# Design review: a minibinder for a putative Bacillaceae transcriptional regulator

The target was a putative transcriptional regulator from Bacillaceae.

Target sequence: MFTISEVARETGFTAHTLRYYEKIGLLSSPIRHGGKRLYTAGDIRLLQFMKVLKNTGMSLEEIQEFLLDGCLLESEDSEQERTLKVQKRMNILQKHLLTLEQQRKEIEMVIQLTEEKLETYQEMLDGGRKNER

Starting binder sequence: SGKERARQQLIRELGQTIRALEREIRTLQRQVAQDAAEDRADPDNLSALRRHQAHSEKLYQAQGSLQRHRLAAFLAKLP

All structures and binding outcomes here were computed rather than measured.

## 1. L71F

L71F was flagged for a predicted loss of affinity against the starting sequence, which remained the working design. Leu71, on the binder's second helix, had rested against target Val110. The mutant could not be placed reliably on the target, so its contacts were unknown. An aromatic ring may have been too bulky for this spot.

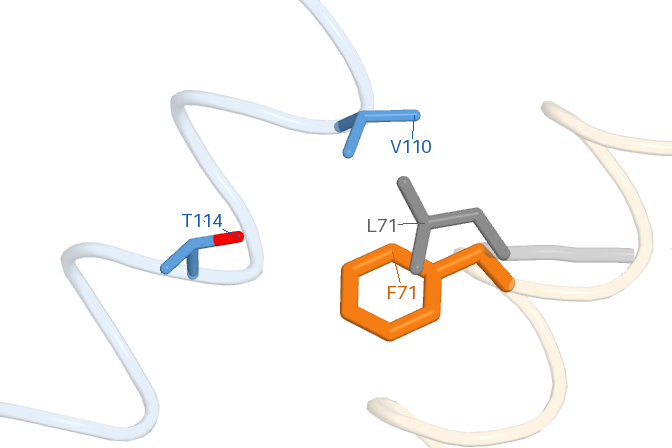
L71F beside target Val110 and Thr114, with the old side chain in gray, the new one in orange and target residues in blue. Each close-up shows one of several predicted models, with close polar atoms joined by dashes; the text follows the consensus of the predictions, so the two can differ.

## 2. H69R+A72L+L78D

The H69R+A72L+L78D mutant was predicted to bind far worse and was set aside. Binder His69 had lain against target Glu106, and binder Ala72 against target Met109. In the binder's tail, Leu78 had touched target Lys117 and formed a backbone hydrogen bond with it.

No dependable binding mode emerged for the mutant. Crowding at position 72 or lost nonpolar contact at 78 could have been responsible, but none of the three mutations was tested alone.

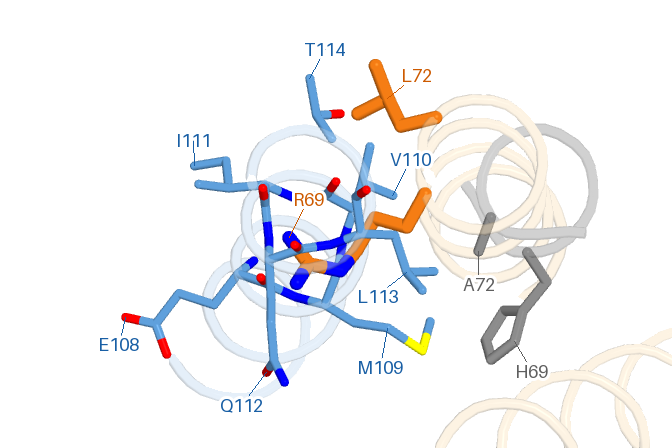
A72L and H69R laid onto the earlier design's pose, with target residues Glu108 through Thr114.

## 3. Q61H

With Q61H, the target was expected to be held about as tightly, so the working design kept glutamine. On the binder's second helix, Gln61 had hydrogen-bonded to the target's Asn55 backbone and to its Gln103, while touching its Gly57. Histidine retained only the Gly57 contact, which suggested that the two hydrogen bonds contributed little net benefit.

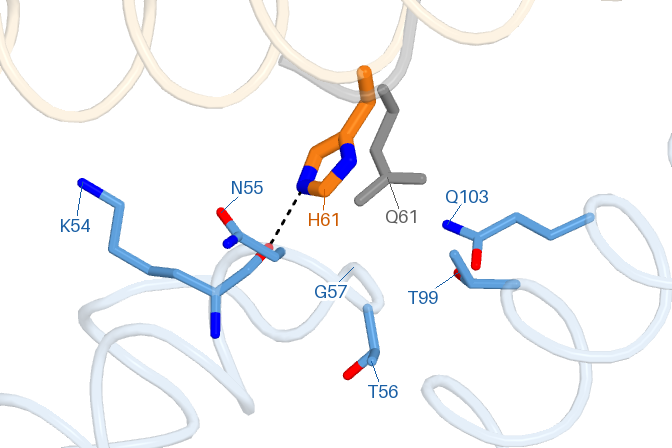
Q61H with target Asn55, Gly57, Gln103 and nearby residues.

## 4. R40I

The R40I mutant brought no predicted gain or loss and was not retained. Neither arginine nor isoleucine made a lasting target contact from this site on the binder's first helix, which probably explained why the charge was dispensable.

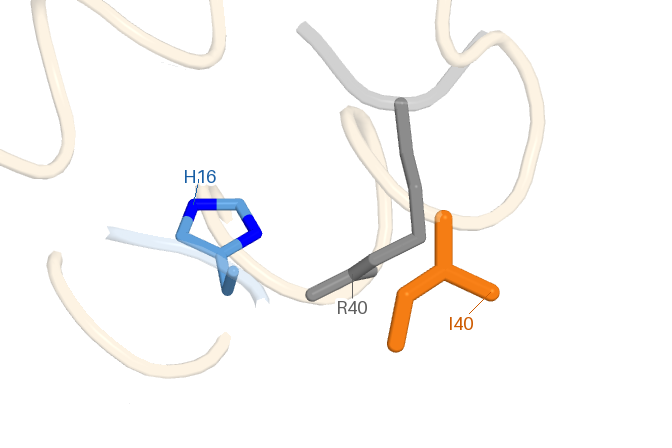
R40I shown with target His16.

## 5. R50M

R50M was flagged as neutral for predicted affinity and was left out. Arg50, on the binder's second helix, had formed a salt bridge with target Glu61, whereas methionine leaned on target Tyr20. Binder Asp39 moved from target Lys23 to touch and hydrogen-bond with target His16, and binder Asp44 took over the salt bridge to Lys23. These gains and losses may have cancelled.

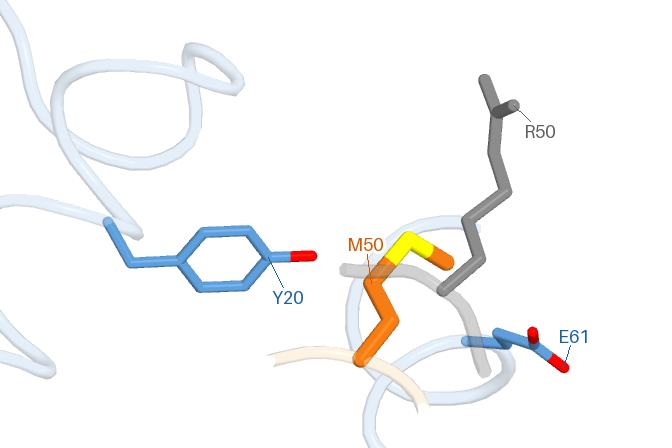
R50M with target Tyr20 and Glu61.

## 6. S65K

The S65K mutant bound about as well in the prediction, and serine stayed. Ser65, on the binder's second helix, had hydrogen-bonded to target Glu106. Lysine lay along the same glutamate and formed a salt bridge, while the bridge between binder Asp39 and target Lys23 disappeared. Charged groups pay a price for shedding water, so the new pair may have offered little beyond the hydrogen bond.

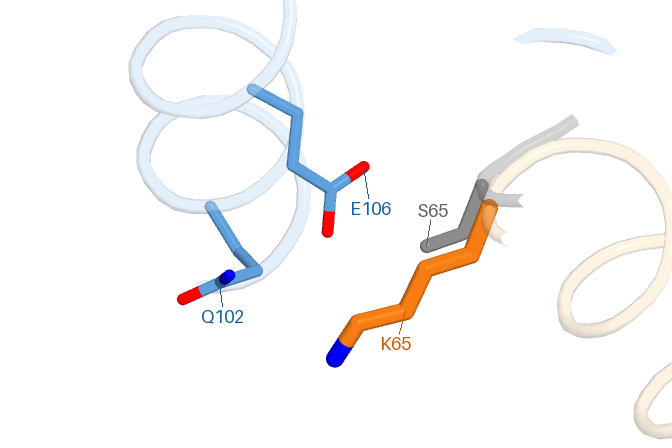
S65K with target Gln102 and Glu106.

## 7. Q61N

Had Q61N been adopted, the predicted hold on the target would have been about the same. Asparagine, one methylene shorter than binder Gln61, lost the hydrogen bonds to target Asn55 and Gln103 and only grazed target Gly57 and Gln103. As with histidine, the result implied that those bonds were not essential.

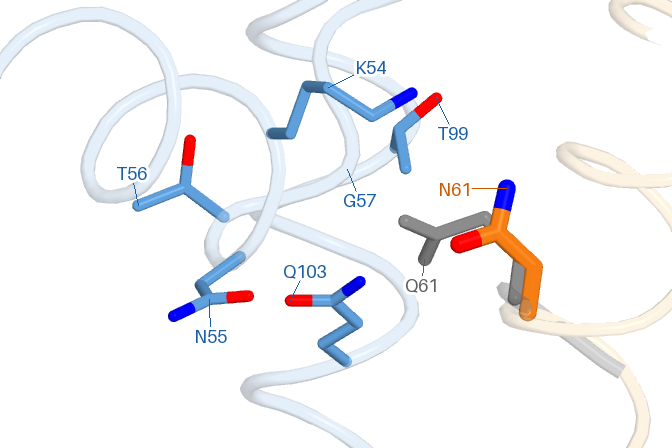
Q61N with target Asn55, Gly57, Gln103 and nearby residues.

## 8. H52W

For H52W, the computed verdict was no gain and no loss, and the working design was unchanged. Neither histidine nor tryptophan engaged the target consistently from this position on the binder's second helix. The larger ring apparently found no surface to bury itself against.

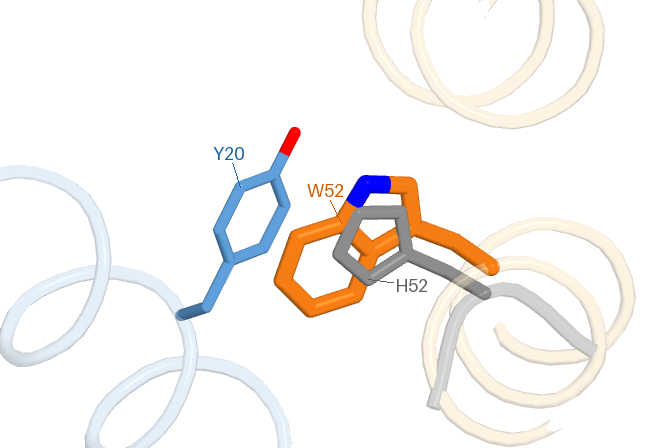
H52W shown with target Tyr20.

## 9. E57D

E57D was flagged for a predicted affinity gain and entered the working design. Glu57, on the binder's second helix, had touched target Ser59 and hydrogen-bonded to the backbone of target Leu60. Aspartate instead formed a salt bridge with target Lys54. Since the charge was unchanged, the shorter reach probably suited that lysine better.

The surrounding contacts also shifted and may have contributed. Binder Leu46 settled against target Tyr20 and Lys23, and binder Gln53 gained a hydrogen bond to target Thr17. Target Lys23 lost its salt bridge with binder Asp39 and its hydrogen bond to the backbone of binder Pro43.

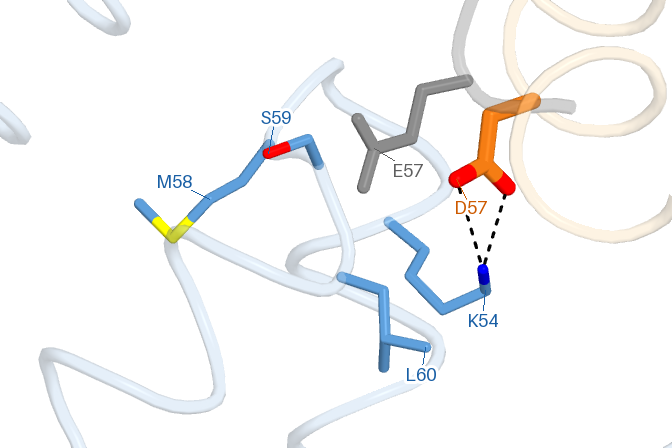
E57D with target Lys54, Met58, Ser59 and Leu60.

## 10. Q53D

The Q53D mutant was predicted to bind better, and the mutation was carried forward with E57D. Binder Gln53, one helical turn from Asp57, had hydrogen-bonded to target Thr17 and Tyr21. Aspartate kept the Tyr21 bond, touched target Leu60 and added a second salt bridge to target Lys54.

Two short acidic side chains now shared that lysine, a plausible source of the gain. Elsewhere, binder Asp39 met target His16, and the backbone of binder Pro43 regained its bond to target Lys23.

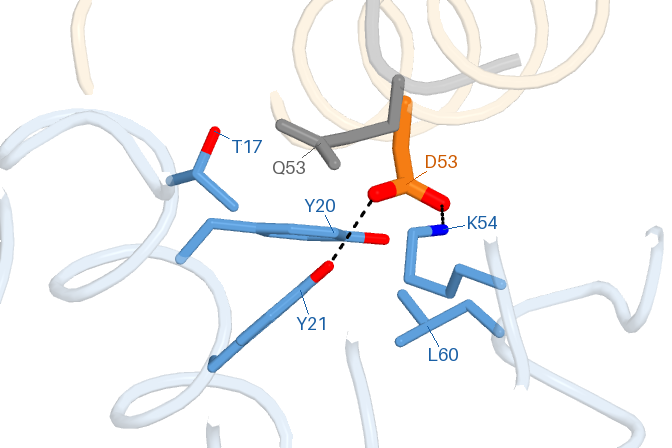
Q53D with target Thr17, Tyr20, Tyr21, Lys54 and Leu60.

## 11. L49M+Q61M+L71A

With L49M+Q61M+L71A, the target was expected to be held more tightly, and all three second-helix mutations joined the working design. Binder Met49 touched target His16 and Tyr20, as leucine had. Binder Met61 exchanged glutamine's hydrogen bonds for close contact with target Thr56, Gly57 and Gln103. Binder Ala71 still reached target Val110 despite its smaller size.

In addition, binder Asp57 drew against target Lys54, and binder His69 against target Met109. Methionine's flexible, nonpolar chain may have fitted well at 61, and alanine may have let the helices sit closer, but the individual contributions could not be separated.

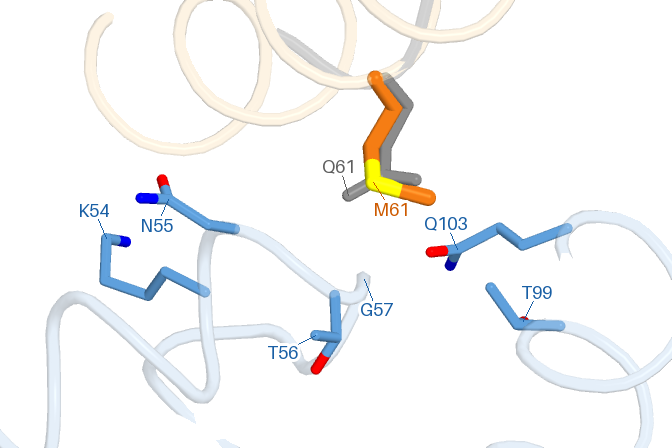
Q61M with target Thr56, Gly57, Gln103 and nearby residues.

## 12. D39I

The D39I mutant showed neither gain nor loss in modelled binding and was not kept. Asp39, on the binder's first helix, had both touched and hydrogen-bonded to target His16; isoleucine preserved only the touch. Binder Asp44 gained a salt bridge with target Lys23, binder Met49 shifted from His16 to that lysine, and binder His69 left target Met109. The rearrangement appeared to be an even trade.

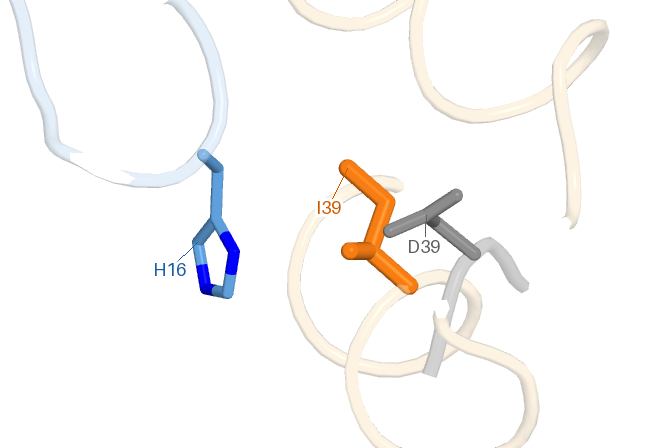
D39I with target His16.

## 13. H69F

H69F was flagged as making little difference to predicted affinity, so histidine stayed. At this site on the binder's second helix, both rings lay against target Glu106 and Met109. Histidine's polar nitrogens therefore seemed unnecessary, and greater hydrophobicity offered no evident advantage.

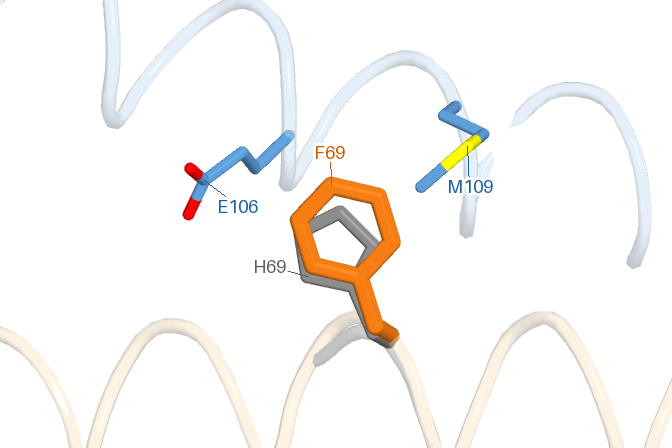
H69F with target Glu106 and Met109.

## 14. R68E

The R68E mutant was predicted to bind about as well and was not carried forward. Arg68, on the binder's second helix, had stretched across target Glu106 and Ile107, forming a salt bridge with the former. Glutamate still touched Glu106 but lost the bridge and the Ile107 contact. The contacts did not explain why this charge reversal was tolerated.

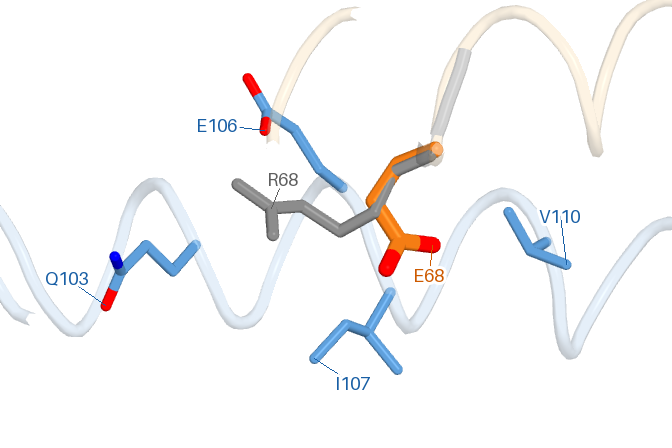
R68E with target Gln103, Glu106, Ile107 and Val110.

## 15. S65N+R68P+L75R

Had S65N+R68P+L75R been adopted, the predicted hold on the target would have been far weaker. Binder Ser65 and Arg68 had both engaged target Glu106, and binder Leu75 had nestled against target Leu113 and Thr114. The mutant yielded no trustworthy complex. Proline may have disrupted the second helix, and arginine may have put a charge into a largely nonpolar contact, though neither effect was isolated.

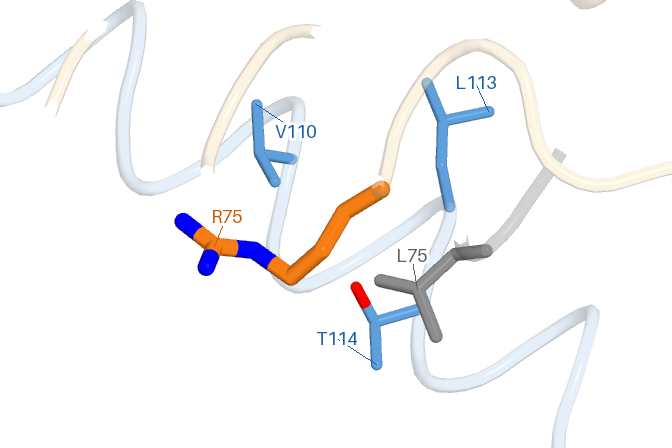
L75R with target Val110, Leu113 and Thr114.

## 16. L10K+D53R+R68K

The L10K+D53R+R68K mutant was dropped, with far worse predicted binding. On the binder's first helix, Lys10 kept leucine's contact with target Leu113 and added a salt bridge to target Glu116. Binder Lys68 reproduced arginine's contacts. Binder Arg53, however, lost aspartate's interactions with target Tyr21, Lys54 and Leu60, and only brushed target Thr17.

Binder Asp57 also lost its close fit against target Lys54, and binder Leu14 left target Met109. A long, positive side chain facing Lys54 was the likeliest cause, although D53R was not tested alone.

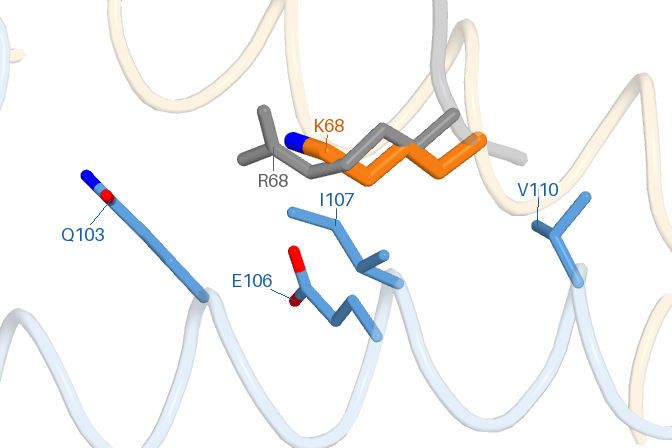
R68K with target Gln103, Glu106, Ile107 and Val110.

## The best design and what the target wants

The best design carried L49M+Q53D+E57D+Q61M+L71A. It was predicted to bind far better than the starting sequence, and its interface was modelled with confidence.

Final binder sequence: SGKERARQQLIRELGQTIRALEREIRTLQRQVAQDAAEDRADPDNLSAMRRHDAHSDKLYMAQGSLQRHRAAAFLAKLP

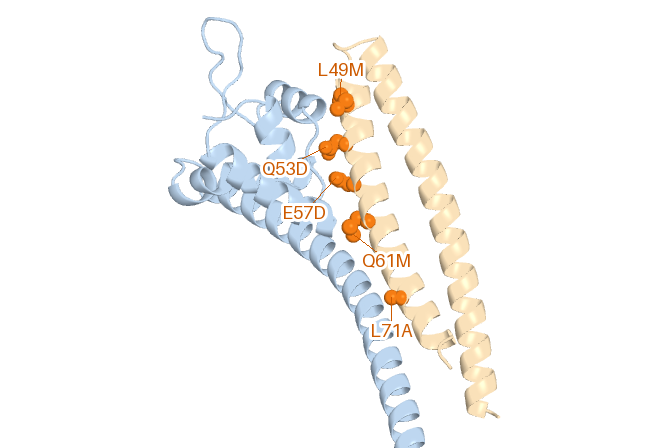
The final complex, with the target in pale blue, the binder in pale orange and side chains that differ from the start as orange spheres.

The predictions most clearly favored short acidic side chains at binder positions 53 and 57, both paired with target Lys54 and each beneficial as a single mutation. Largely nonpolar contacts flanked this pair. On one side, binder Leu46 and Met49 covered target Tyr20. On the other, binder Leu10, Leu14, Ala71, Ala72 and Leu75 lined target Met109, Val110 and Leu113, with binder Leu78 against target Lys117. Methionines at binder positions 49 and 61 and alanine at 71 were favored as a set.

Binder positions 39, 40, 50, 52, 65, 68 and 69 each tolerated the single mutation tried, without predicted benefit. The predictions argued against a bulky ring at 71. With less certainty, because the evidence came from combined mutations, they also favored avoiding positive charge at 53, proline within the second helix, extra bulk at 72, and charged replacements for binder Leu75 or Leu78.